The target is a bacterial cytotoxic translational repressor, the toxin of a toxin-antitoxin stability system, and the binder is a nanobody.

Target sequence: MQSSRRVLFTQEFKRNIKNLAKKYRSIRADLTPYITQLENGELPGDQIPGIEQHVYKVRVPNQSAGKGKRGGFRMIYYLKLKEEIILLSMYSKTIKTDISIEEITQIIKNNS

Starting nanobody: EVQLVESGGGLVQAGGSLRLSCVASGIDISDNTMAWYRQPPGNERDWVATINLVTTRYADSVKGRFTVSRDNAKNTLYLQMNSLEPEDTATYYCWDWDNNIWGQGTLVTVSS

The site spans a strand (R6 to F9) and helical surfaces carrying K14, I17, K18 and residues from R28 to N40, with a nonpolar patch bordered by charges. The nanobody approaches with all three CDR loops, and its numbering is sequential along the chain. All structures and effects on binding described here come from a prediction model, not from experiment.

## Variant 1: position 100

Substituting N to R at position 100, in CDR3, is predicted to strengthen binding. Neither side chain holds a steady contact with the target, and the binder's D31 and W97 lose their packing against target K18 and V7, respectively. The contacts do not explain the gain. R100 enters the working design.

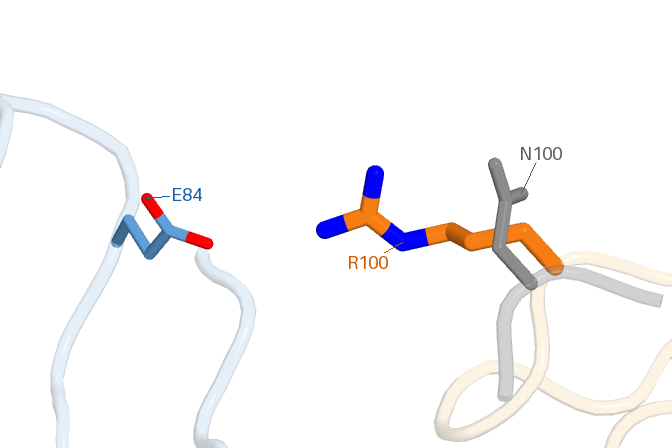
N to R at position 100 near target E84, with the old side chain in gray, the new one in orange and target residues in blue. In every panel, a dashed line is a polar contact in that particular model; the text goes by what most predictions agree on, which may be fewer bonds.

## Variant 2: position 95

With W to E at position 95, also in CDR3, the modelled interface improves. The tryptophan has no lasting contact, whereas the glutamate forms a salt bridge with target R6. Placing an acid beside this exposed arginine probably outweighs the loss of packing between binder L53 and target I17. E95 is carried forward.

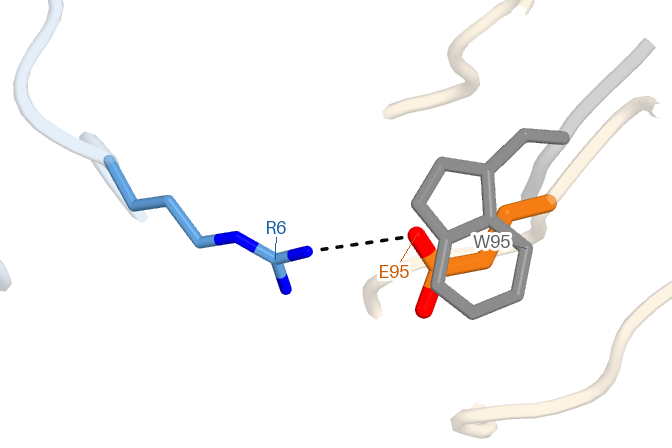
W to E at position 95, shown with target R6.

## Variant 3: positions 31, 57, 98 and 100

This variant combines D to E at position 31, R to I at 57, D to Y at 98 and R to Y at 100. It scores far below the working design, and the model cannot place it reliably.

In the working design, D31 pairs with target K18, D98 pairs with K14, and R57 makes a salt bridge to E39 and a hydrogen bond to N40. Removing the charges at 57 and 98 is a plausible cause, but no single substitution can be blamed. None is kept.

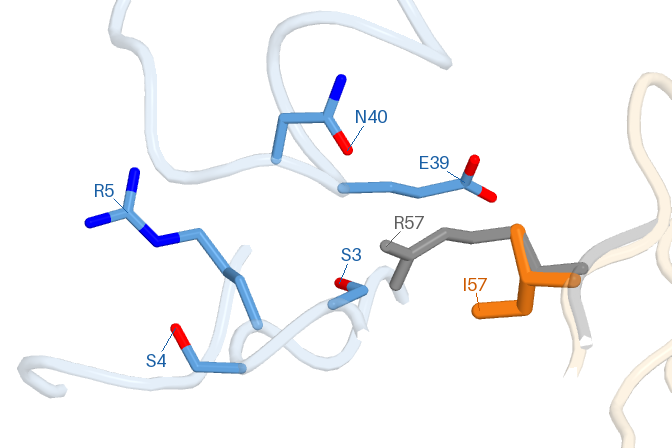
R to I at position 57, with target S3, S4, R5, E39 and N40.

## Variant 4: position 53

Changing L to F at position 53, in CDR2, is expected to hurt considerably. The leucine rests against target F9 and K14 while its backbone hydrogen-bonds to R28. Phenylalanine preserves these interactions and also packs against I17, K18 and R28. Touching more residues need not mean fitting better, and the rigid ring may be too bulky here. L53 stays.

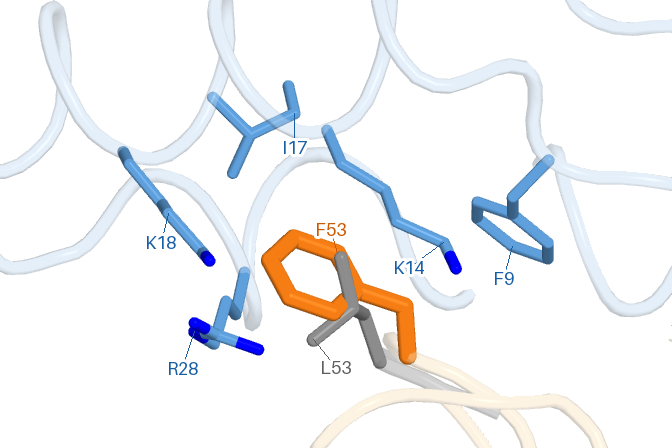
L to F at position 53, among target F9, K14, I17, K18 and R28.

## Variant 5: positions 31, 52, 55 and 97

Together, D to E at position 31, N to Y at 52, T to V at 55 and W to F at 97 make the nanobody much less likely to bind, by the model. No dependable binding geometry emerges.

In the working design, N52 and T55 both hydrogen-bond to target E39. Valine cannot do so, and tyrosine carries its polar group much farther out. Phenylalanine also offers less surface than W97 to target R6 and L8. Any of these could contribute, and the whole set is dropped.

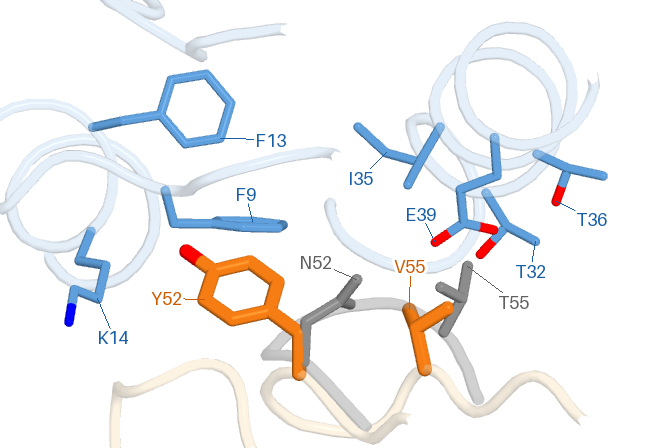
T to V at position 55 and N to Y at 52, laid onto the earlier pose near target F9, T32, I35 and E39.

## Variant 6: position 57

R to K at position 57, in CDR2, scores about level with the working design. Lysine still lies against target E39 and hydrogen-bonds to N40, although the arginine's salt bridge to E39 is gone. That bridge therefore seems dispensable when a long, basic side chain remains. The working design keeps R57.

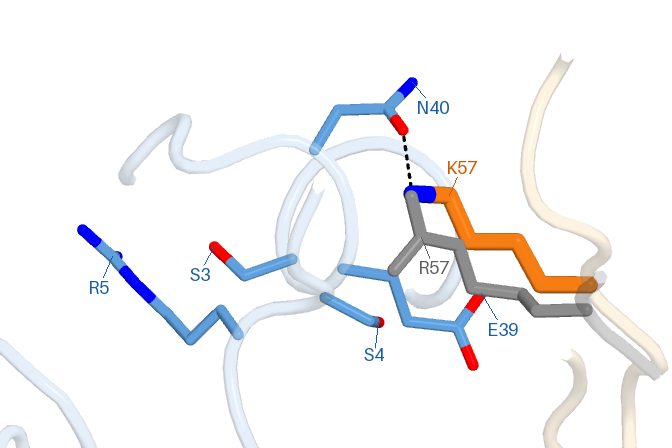
R to K at position 57, with target S3, S4, R5, E39 and N40.

## Variant 7: positions 53, 55, 57 and 59

Here CDR2 receives L to I at position 53, T to H at 55, R to K at 57 and A to L at 59. The combination is predicted to strengthen binding.

I53 retains the leucine's contacts and adds target I17. H55 keeps the hydrogen bond to E39 while leaning on T32 instead of I35, and K57 behaves as in variant 6. L59 reaches Q2 in the target's N-terminal loop, where alanine had no steady partner. Elsewhere, binder V54 gains packing with target R28, D60 meets Q2, and R100 forms a salt bridge with E84.

Since K57 alone makes little difference, the benefit probably involves the other substitutions, but their shares cannot be separated. All four join the working design.

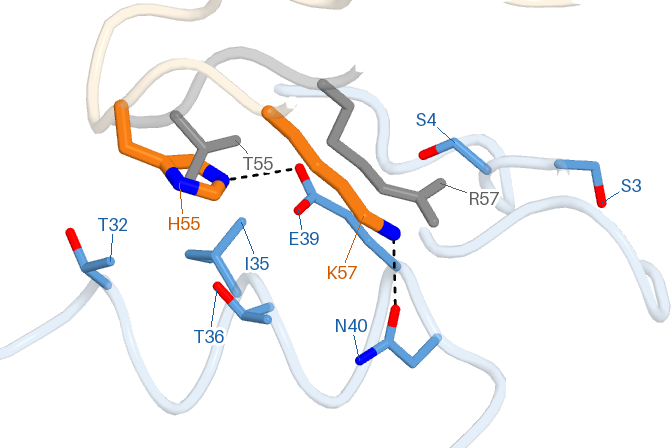
R to K at position 57 and T to H at 55, near target T32, I35, T36, E39 and N40.

## Variant 8: position 57

After K to Y at position 57, the modelled interface deteriorates sharply, and the nanobody has no reliable placement. The lysine lies along target E39 and donates a hydrogen bond to N40. Arginine does the same, which suggests that this acidic edge suits a flexible, positive side chain better than a neutral ring. K57 is retained.

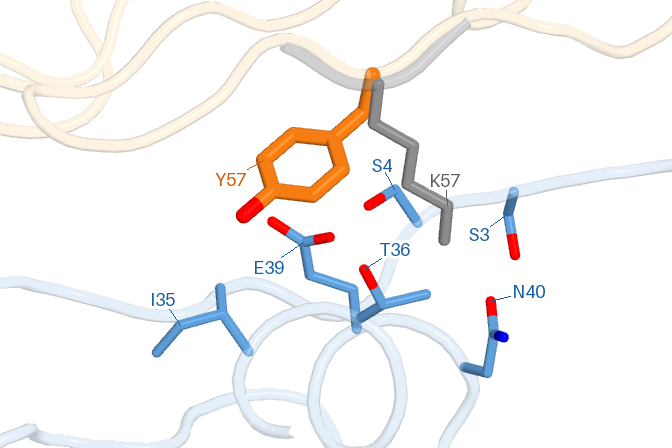
K to Y at position 57, laid onto the earlier pose near target S3, S4, E39 and N40.

## Variant 9: position 53

Substituting I to Y at position 53 is predicted to weaken binding greatly. Tyrosine keeps target F9, I17 and the backbone bond to R28, but trades K14 for packing against R28 and L31. Binder D31 loses its links to K14 and K18, W47 leaves S3, and R100 comes near the like charge of target K80. New packing between H55 and target T36 does not compensate. As with phenylalanine, the ring seems too large, and I53 stays.

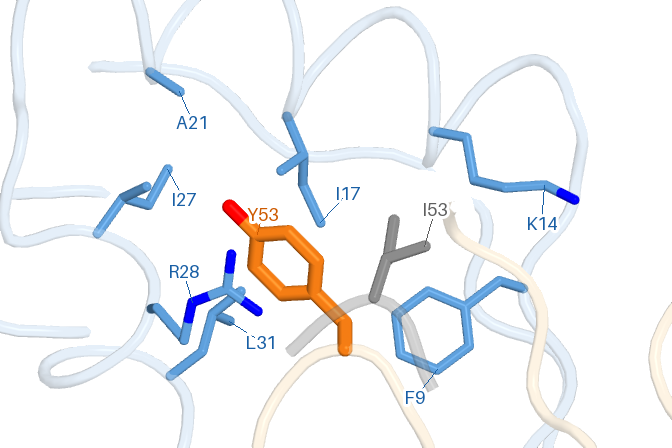
I to Y at position 53, with target F9, K14, I17, R28 and L31 among its neighbors.

## Variant 10: position 58

Y to T at position 58, in CDR2, leaves predicted binding essentially unchanged. Both residues only graze target Q2, so the aromatic ring appears to contribute little to the interface. The substitution is not adopted.

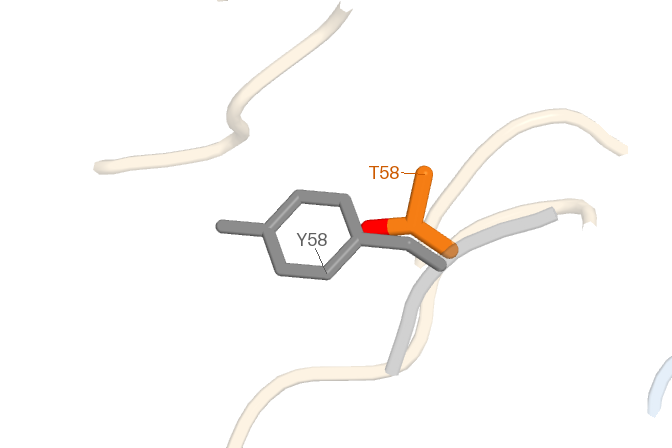
Y to T at position 58, with no target residue close enough to be drawn.

## Variant 11: position 58

With Y to S at position 58, the variant scores much the same as the working design. Serine likewise has only marginal contact with target Q2, and a new hydrogen bond from binder D60 to Q2 brings no clear benefit. Y58 remains.

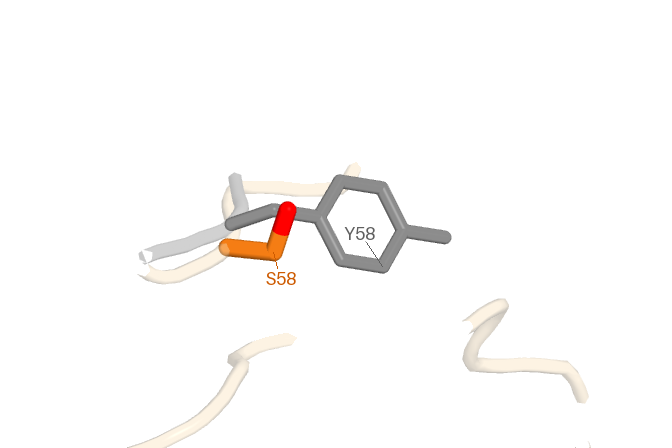
Y to S at position 58, with no target residue near enough to appear.

## Variant 12: position 54

The nanobody with V to D at position 54, in CDR2, is far less likely to bind, by the model. Valine nestles among target F9, R28, L31, T32 and I35, whereas aspartate holds no steady contact and the pose shifts. Binder N52 loses its bond to E39, and I53 loses I17 and its backbone bond to R28.

New contacts from binder T33, Y37 and H55 to target L8, R6 and I35, respectively, do not make up the deficit. Burying a carboxylate in this largely nonpolar patch is probably too costly. V54 is kept.

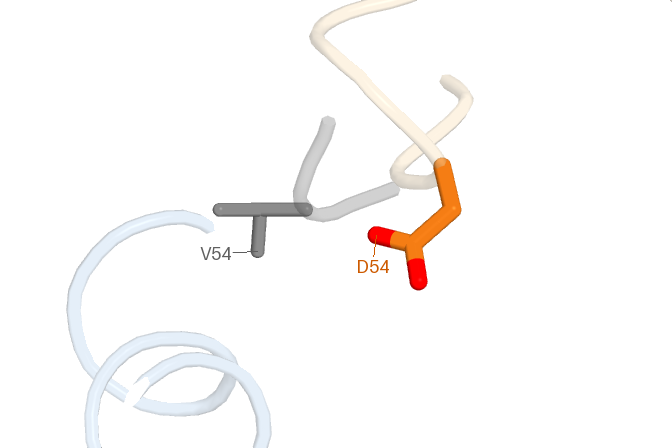
V to D at position 54, with the old binder laid onto the new pose and no target residue close enough to be drawn.

## Variant 13: positions 31, 32, 53 and 97

The combination of D to E at position 31, N to G at 32, I to V at 53 and W to Y at 97 is expected to hurt.

E31 preserves the aspartate's interactions with target K14 and K18. G32 gives up the hydrogen bond to K14, and the shorter V53 no longer reaches K14 or I17. Y97 gains a backbone hydrogen bond to R6 but loses L8. Elsewhere, binder R100 settles against R6 and D98 loses its salt bridge to K14. The loosened hold on K14 is a reasonable explanation, though no substitution is isolated. The working design is unchanged.

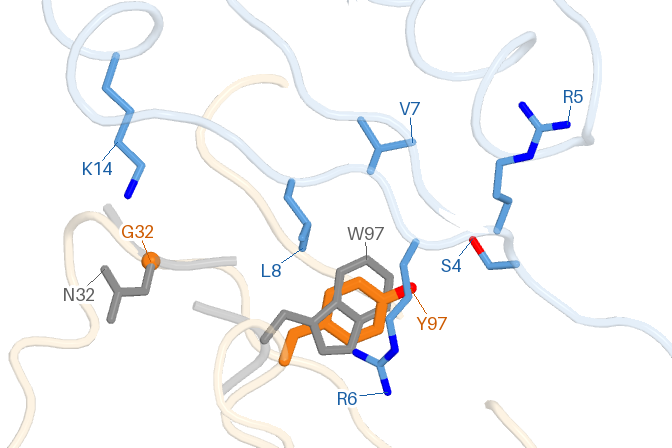
W to Y at position 97 and N to G at 32, near target R6, V7, L8 and K14.

## Variant 14: position 53

I to G at position 53 scores far below the working design, and the model finds no convincing pose. Glycine removes the side chain that covers target F9, K14 and I17. It may also loosen the backbone that bonds to R28. Isoleucine is retained.

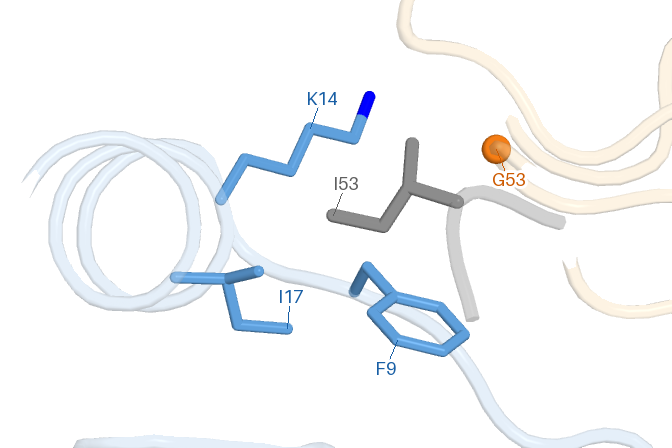
I to G at position 53, laid onto the earlier pose beside target F9, K14 and I17.

## Variant 15: position 54

With V to P at position 54, the modelled interface deteriorates severely. Proline keeps none of the valine's steady contacts around target F9, L31 and I35. The backbone bonds from binder I53 to R28 and from D31 to K14 disappear, as does the packing of D60 against Q2. Nonpolar character alone is evidently insufficient, perhaps because proline constrains the loop to an unsuitable shape. V54 stays.

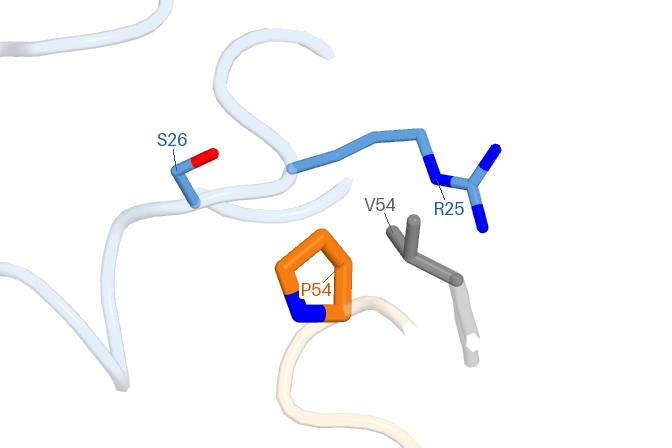
V to P at position 54, with the old binder laid onto the new pose and target R25 and S26 drawn.

## Variant 16: position 53

Changing I to Q at position 53 is predicted to weaken binding substantially. Glutamine keeps target K14 and the backbone bond to R28 but loses F9 and I17. Binder N52 also loses its bond to E39, while V54 and W47 lose packing with R28 and S4, respectively. A polar amide appears to be a poor match for this nonpolar surface, and the substitution is discarded.

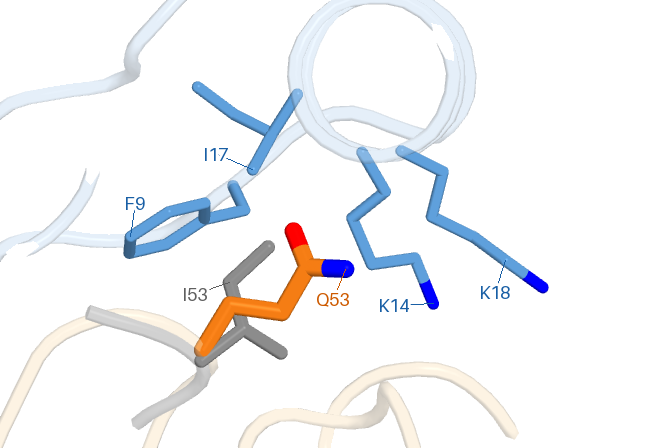
I to Q at position 53, with target F9, K14, I17 and K18.

## The final design and what the target favors

The best design overall is variant 7, which carries I53, H55, K57, L59, E95 and R100. It scores far above the starting nanobody, and its interface is predicted with confidence.

Final sequence: EVQLVESGGGLVQAGGSLRLSCVASGIDISDNTMAWYRQPPGNERDWVATINIVHTKYLDSVKGRFTVSRDNAKNTLYLQMNSLEPEDTATYYCEDWDNRIWGQGTLVTVSS

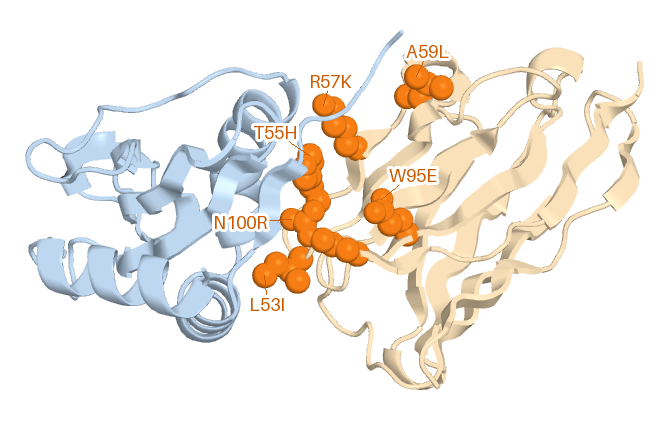
The final complex, with the target in pale blue, the binder in pale orange and side chains that differ from the start as orange spheres.

The predictions favor a compact aliphatic core at binder positions 53 and 54, set against target F9, I17, L31 and I35. Position 53 suits isoleucine or leucine, with its backbone bonded to target R28, and position 54 suits valine.

Around this core, the modelled interface uses hydrogen-bond donors at 52 and 55 for target E39, and lysine or arginine at 57 for E39 and N40. Binder D31, N32 and D98 engage K14, with D31 also pairing with K18. An acid at 95 meets R6, and W97 covers R6 and L8. R100 pairs with E84, although it also lies near the like charge of R6. Binder D46, W47, L59 and D60 extend the interface over the target's N-terminal loop, while position 58 tolerates smaller side chains.

The predictions disfavor aromatic rings, glycine or glutamine at 53, aspartate or proline at 54, and tyrosine at 57. With less certainty, since the evidence comes from combined substitutions, they also argue against stripping away the polar partners of target K14 and E39.